# Designing a nanobody against an archaeal DUF3194 protein

The starting design is a nanobody (VHH) that lays its CDR2 loop along an exposed strand of the target and rests CDR3 on a neighboring helix. The target is a DUF3194 domain-containing protein from a Candidatus Verstraetearchaeota archaeon, possibly just one domain of it. All structures and binding effects here are computer predictions, not measurements.

Target sequence: MSLGQETVRQICEEAEKAARKFIFSKVKKRYIRNLIVEVLAEQSEEQGLQFTVSIELDVHPIFRGEIKKLVDEATNVALKVIDNNMKVLKHEEKASQRT

Starting nanobody: QVQLVESGGGLVQAGGSLRLSCAASGRTFSISLMGWFRQAQGKEREFVATIILEYNIAYYTNSVKGRFTISRDDATNTVYLQMNSLKPEDTAIYYCAALEEADWLLFLAGEGIDYWGQGTQVTVSS

Computed backbone of the complex, before any changes:
């Protein structure tokens, strides 16, 4: 599968935004000490296009929720955004290859 | 029915590298997620890395990010774990796992895994 750099960048940004929005829906910003949401794409000759998702969340101890579960759920949100975008693009690529 | 066979484990000094392989055989077309778990002696099995096979989407546990890389070879139905900058705390039995349903949360929890390999020992000496 071959994708332009701008399309890949947009997918990464959309996934990051979705994960960040999810975290803010669960934790008030004043309780967040540090939040890093990073979705990266890497192109290599061996592996082609690979996406990676990284989320770090540090919150004030007064927040009583399970941080690991929240990070896992936010990661799932990011992964679903990537998955949905890739399903659409893969379908379009197959259609164009039939001619 | 799918069978998973790990290889590539062994003894290595800290700072060294190893590459684990997990060869899948049988009805492999039904597999959506593959990945790796590890279990150190006296500890619970923990998630290490996973890849969604169709789109090459990877996710890693925090302690291995930047050091381990998961990859695939569709022609041989094999998934690899390239482990660099190894530390003594990476010592464990490494298990390959596969899930037919594309359910990331289920995979990360290690619950409802459809297929497990037999494990391969990785020992990192100081």
């Amino acid at each position: 599968m071959s994708l332009g750099q701008e399309t890949v960048r947009q997918i990464c940004e959309e996934a990051e935004k979705a994960a960040r929005k999810f975290i803010f829906s669960k934790v008030k910003k004043r309780y967040i000490r540090n939040l890093i949401v990073e979705v990266l794409a890497e192109q290599s000759e061996e592996q082609g296009l690979q996406f990676t998702v990284s989320i770090e969340l540090d919150v004030h101890p007064i927040f009583r929720g399970e941080i690991k579960k929240l990070v896992d759920e936010a990661t799932n949100v990011a992964l679903k955004v990537i998955d949905n975008n890739m399903k659409v693009l893969k379908h379009e690529e197959k259609a164009s290859q039939r001619t | 029915q799918v069978q998973l066979v790990e290889s590539g484990g062994g003894l290595v000094q800290a700072g060294g590298s190893l590459r684990l392989s997990c060869a899948a055989s049988g009805r492999t077309f039904s597999i959506s997620l593959m990945g790796w778990f590890r279990q150190a002696q006296g500890k619970e099995r923990e998630f290490v890395a996973t890849i969604i096979l169709e789109y090459n989407i990877a996710y890693y546990t925090n302690s291995v990010k930047g050091r381990f890389t998961i990859s695939r070879d569709d022609a041989t139905n094999t998934v690899y774990l390239q482990m660099n900058s190894l530390k003594p705390e990476d010592t464990a039995i490494y298990y390959c796992a596969a899930l037919e349903e594309a359910d990331w949360l289920l995979f990360l929890a290690g619950e409802g895994i459809d297929y497990w390999g037999q494990g391969t020992q990785v020992t990192v000496s100081s």

Numbering runs sequentially along each chain and follows no antibody scheme. In CDR2, N56 and A58 form backbone hydrogen bonds with target F51, while I57 packs against target F51 and I82. Nanobody Y55 lies over the target helix from D83 to K90, and nanobody E54 forms a salt bridge with target K90. In CDR3, W104, L105 and L108 cover target D72, N76 and L79.

Every mutation is in the nanobody, and each mutant is compared with its parent, the best design up to that point.

## The CDR2 strand and its surroundings

What happens with A58L in CDR2 and L108F in CDR3?

Result: The mutant is a better predicted binder and becomes the parent. L58 keeps the backbone bond to target F51 and extends the pairing to target V53. Where leucine packed only on target D72, the larger F108 also reaches target T75 and L79. Either change could be responsible.

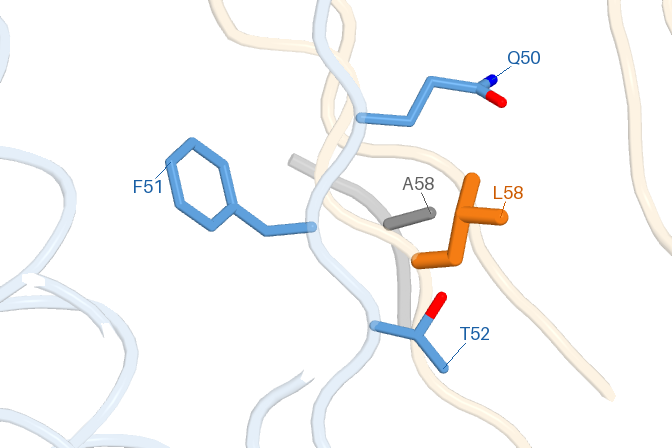
A58L beside target Q50, F51 and T52, with the old side chain gray, the new one orange and target residues blue. Each close-up shows one of several predicted models, with close polar atoms joined by dashes; the text follows the consensus of the predictions, so the two can differ.

How do I57V and L58G, neighbors in CDR2, affect binding?

Result: They are predicted to impair it severely, and the parent stays. The mutant has no reliable pose to inspect. Valine may fill less of the space among target F51, L79 and I82, and flexible glycine may loosen the strand pairing.

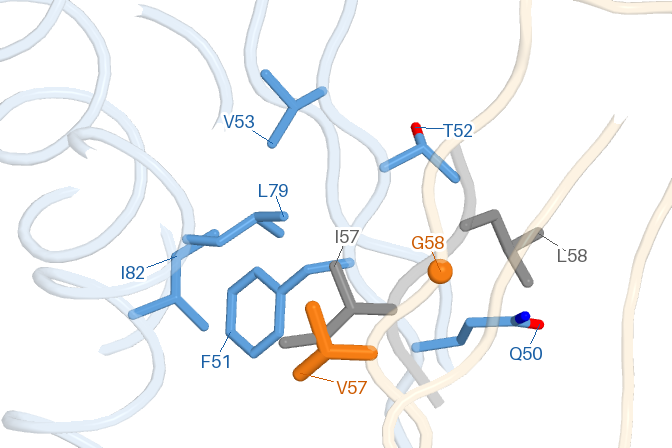
I57V and L58G near target Q50 to V53, L79 and I82.

What about I51S and L58R, both in CDR2?

Result: This mutant is a poorer predicted binder and is set aside. R58 hydrogen-bonds to target Q47 and Q50 but loses the backbone bond to target V53, so the new polar contacts may not make up for shorter pairing. Nanobody position 51 makes no lasting target contact either way, though serine could weaken the loop's internal support.

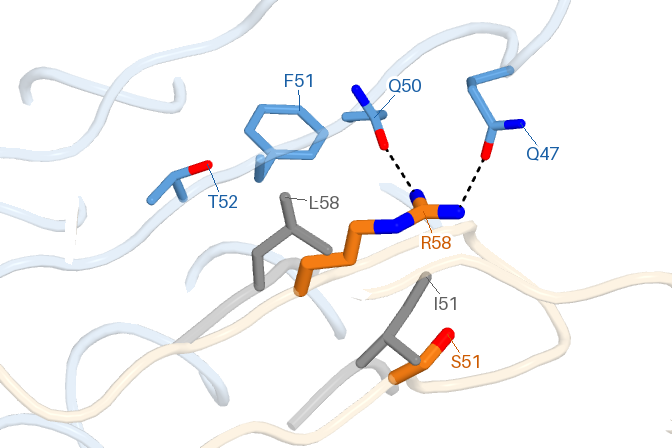
L58R and I51S, with target Q47, Q50, F51 and T52.

What does combining Y55K in CDR2 with F108N in CDR3 do?

Result: The pair is predicted to impair binding and is dropped. K55 gains a salt bridge with target D83 but gives up the tyrosine's packing on target M86. N108 only grazes target K68 and D72. Removing both aromatic rings probably costs more than the salt bridge returns.

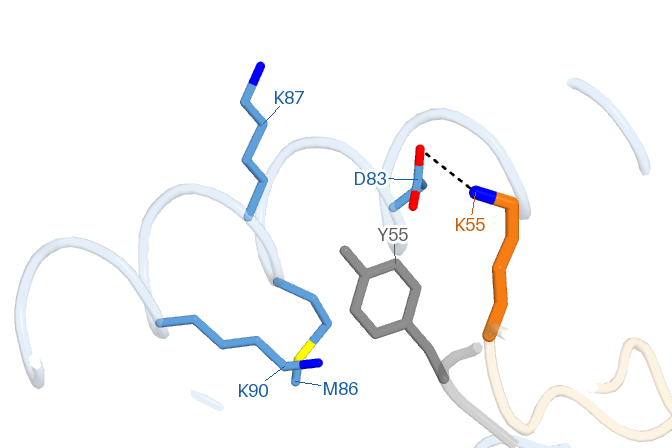
Y55K beside target D83, M86, K87 and K90.

How does the design respond to I52P and Y59E in CDR2?

Result: It becomes a much poorer predicted binder, so neither is kept. In the parent, I52 touches target L79 and Y59 hydrogen-bonds to target D72 and T75. The mutant's pose is too uncertain to read, but proline could distort the loop, and glutamate could be repelled by target D72.

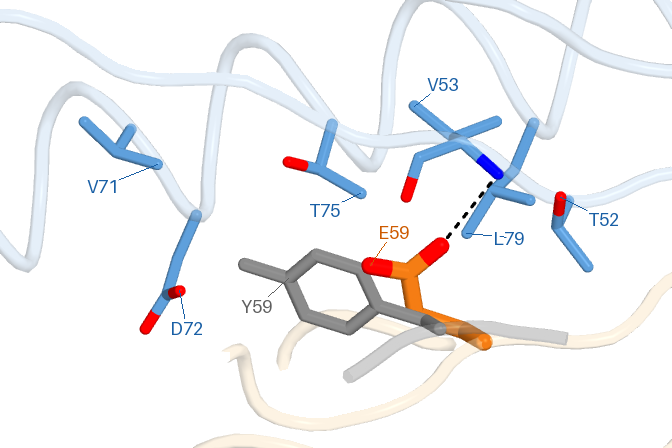
Y59E with target T52, V53, V71, D72, T75 and L79.

What follows from Y59F in CDR2 together with F108L in CDR3?

Result: These mutations are predicted to impair binding, leaving the parent in place. F59 packs on target V53, T75 and L79 but lacks the hydroxyl that bonded to target D72 and T75. Back at leucine, position 108 only brushes the helix. Both losses may matter.

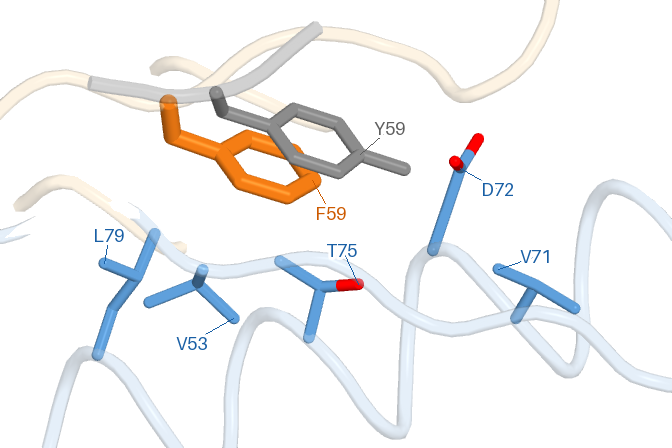
Y59F among target V53, V71, D72, T75 and L79.

What if I57V is paired with L58T in CDR2?

Result: The mutant is a poorer predicted binder and goes no further. T58 preserves the strand pairing and adds a hydrogen bond to the backbone of target F51. V57 still touches that residue but no longer reaches target L79 or I82, which suggests that position 57 needs a longer side chain.

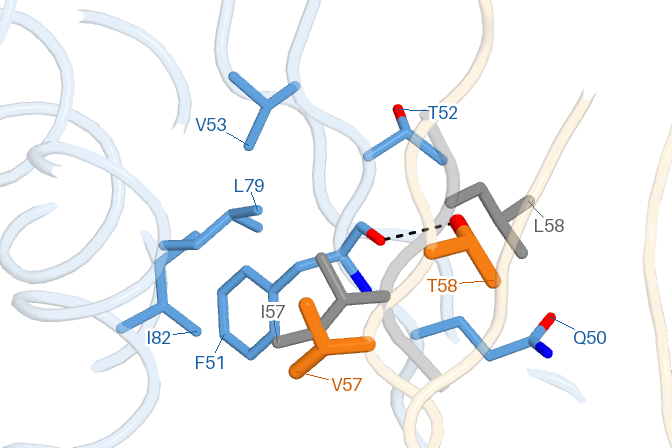
L58T and I57V near target Q50 to V53, L79 and I82.

What is the effect of N56P in CDR2 with F108Y in CDR3?

Result: Together they are predicted to impair binding, and both are discarded. No dependable pose emerges. Proline lacks a backbone NH and cannot replace the asparagine's hydrogen bond to the backbone of target Q47, so it may disturb the start of the pairing. The tyrosine's effect cannot be separated out.

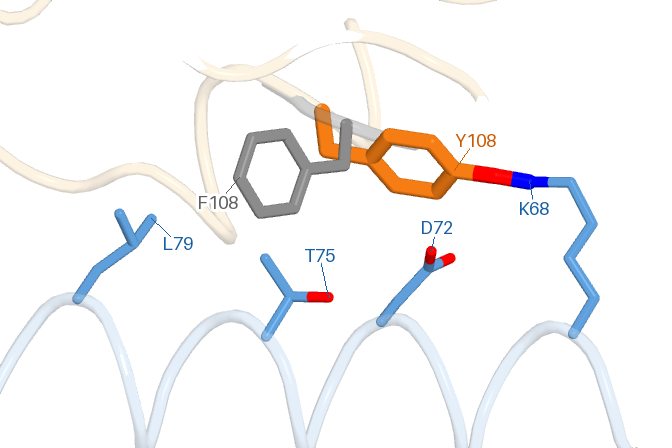
F108Y with target K68, D72, T75 and L79.

## The margins of the interface

What does I31N in CDR1 do by itself?

Result: It yields a poorer predicted binder and is not retained. Neither side chain contacts the target consistently, so the contacts offer no explanation.

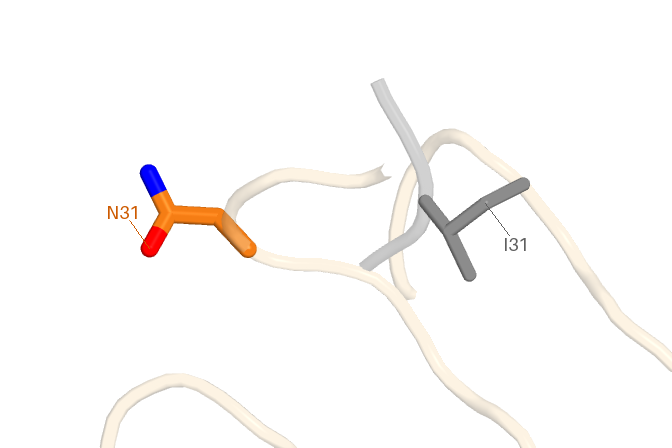
I31N, with the old nanobody overlaid on the new pose and no target residue close enough to draw.

And E54A in CDR2 with A109S in CDR3?

Result: This pair is predicted to improve binding, and the mutant becomes the parent. E54 has already lost its starting salt bridge, and neither position has a stable target contact before or after. The reason for the gain is unclear.

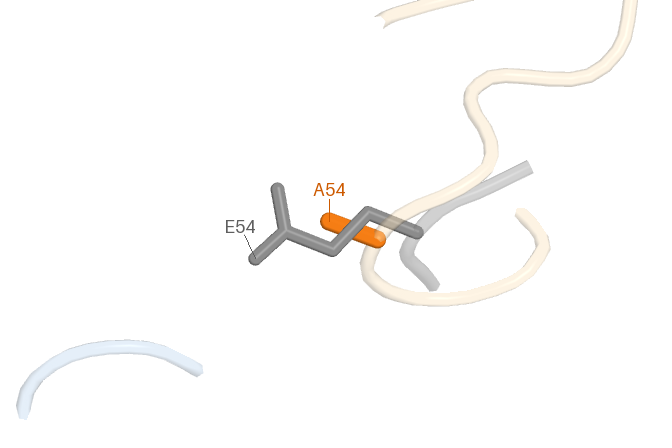
E54A, with no target residue near enough to be shown.

## Between CDR2 and the helix

How does the single CDR2 mutation I52R fare?

Result: It is predicted to improve binding greatly and is carried forward. Isoleucine packed on target L79, whereas arginine forms a salt bridge with target D83. Nanobody L57's position is still isoleucine here, and it too now touches target D83, although it and F108 lose contact with target L79. With only one mutation, the gain belongs to R52, most likely through its charge pairing.

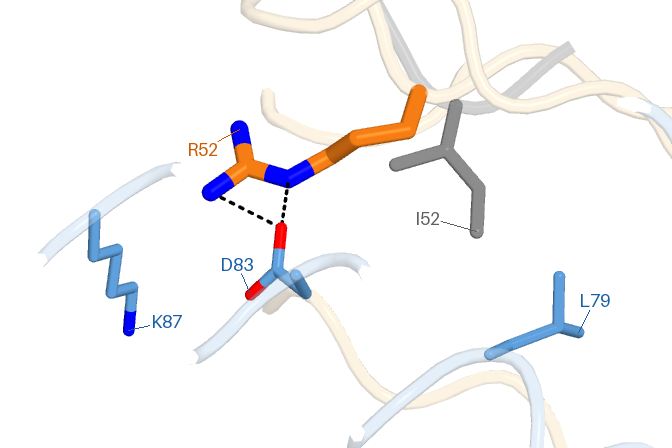
I52R beside target L79, D83 and K87.

What do I57L and Y59K in CDR2 change?

Result: They give a better predicted binder, which becomes the parent. L57 retains the packing on target F51, I82 and D83 and regains target L79. K59 still lies against target T75, and trades the tyrosine's packing on target V53 for a hydrogen bond to its backbone. Lysine's long stem and polar tip seem suited to this spot, but the two mutations share the credit.

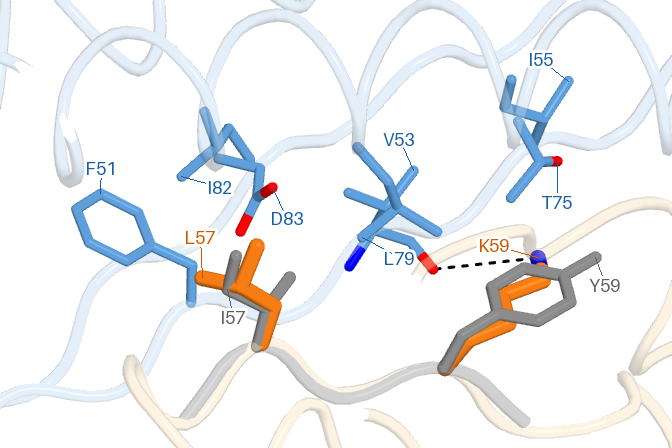
I57L and Y59K with target F51, V53, I55, T75, L79, I82 and D83.

## Both loops along the helix

What comes of L105R and F108V in CDR3?

Result: The mutant is a far poorer predicted binder and is rejected. It cannot be placed on the target with confidence. Arginine might seem a match for target D72 and E73, but the parent covers that patch with leucine and phenylalanine, and disrupting this packing may outweigh any attraction.

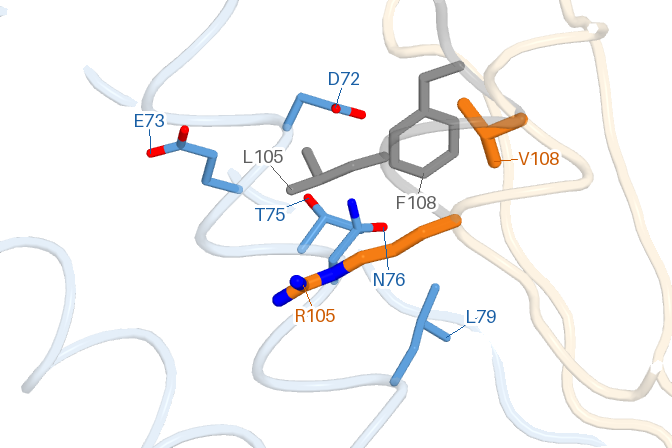
L105R and F108V near target D72, E73, T75, N76 and L79.

How do R52L and K59Y in CDR2 compare with the parent?

Result: They are predicted to impair binding sharply, so R52 and K59 remain. L52 makes only glancing contact with target D83, and the salt bridge is gone. Y59 packs on target V53 and T75 and hydrogen-bonds to the latter, but loses lysine's bond to the target backbone. Given the effect of I52R alone, losing arginine probably explains much of the drop.

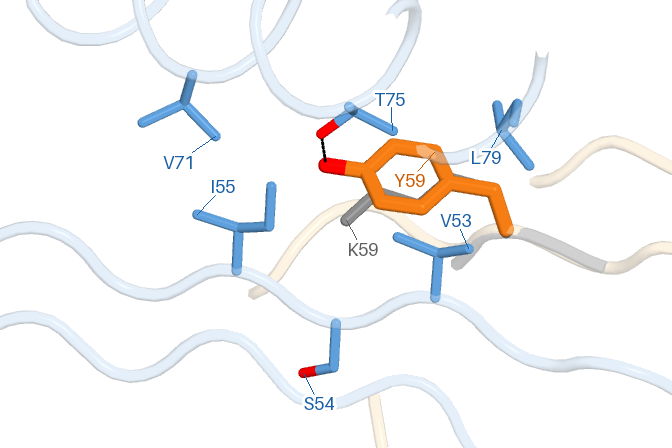
K59Y with target V53, S54, I55, V71, T75 and L79.

What happens when CDR3 carries D103L and L105N?

Result: This is a much poorer predicted binder, and the parent stands. Position 103 loses its faint contact with target N76. N105 keeps that residue within reach but lets go of target D72 and E73. Backbone bonds from nanobody A102 to target K80 and from nanobody W104 to target N76 also disappear, suggesting that the loop sits less snugly.

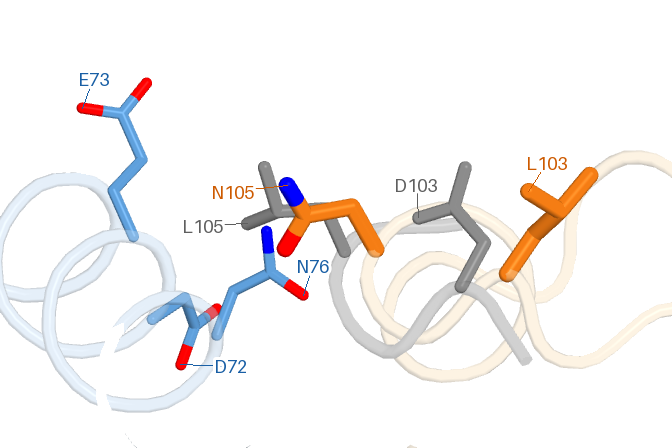
L105N and D103L beside target D72, E73 and N76.

What about K59Y in CDR2 with F108R in CDR3?

Result: The combination is predicted to impair binding heavily and is not kept. Y59 again lacks the bond to the backbone of target V53. R108 forms a salt bridge with target D72, but leaves target T75 and approaches the like-charged target K68. The backbone bonds from nanobody A102 and W104 are lost too, so the new charge pair apparently cannot compensate.

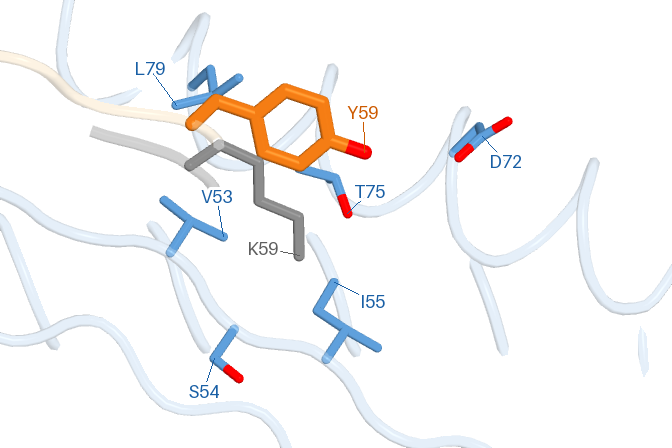
K59Y with target V53, S54, I55, D72, T75 and L79.

## What the predictions favor

The best design carries I52R, E54A, I57L, A58L, Y59K, L108F and A109S. It is a far better predicted binder than the starting nanobody, and its interface is modelled with confidence.

Final nanobody: QVQLVESGGGLVQAGGSLRLSCAASGRTFSISLMGWFRQAQGKEREFVATIRLAYNLLKYTNSVKGRFTISRDDATNTVYLQMNSLKPEDTAIYYCAALEEADWLLFFSGEGIDYWGQGTQVTVSS

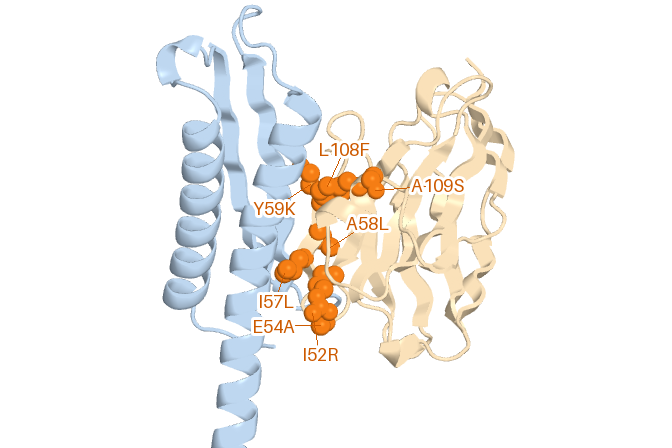
The final complex, with the target pale blue, the nanobody pale orange and side chains that differ from the start as orange spheres.

Along the target's strand, the predictions favor a CDR2 that pairs with the backbone of F51 and V53, using asparagine at nanobody position 56 and leucine at 58. Position 57 suits a long aliphatic side chain wedged among target F51, L79 and I82. Lysine at 59 links the strand to the helix at target T75.

On the helix, the clearest preference is arginine at nanobody position 52, opposite target D83. Elsewhere the predictions favor bulky packing: nanobody Y55 over target M86, W104 over target N76 to D83, and L105 and F108 around target D72.

Mutants fare worse in the predictions when they put proline or glycine in CDR2, shorten position 57 to valine, or replace L105 or F108 with smaller or charged residues. Most of these changes come in pairs, so individual blame is uncertain. Still, salt bridges gained at positions 55 and 108 do not rescue their mutants, so an acidic target residue nearby is not reason enough to give up an aromatic ring.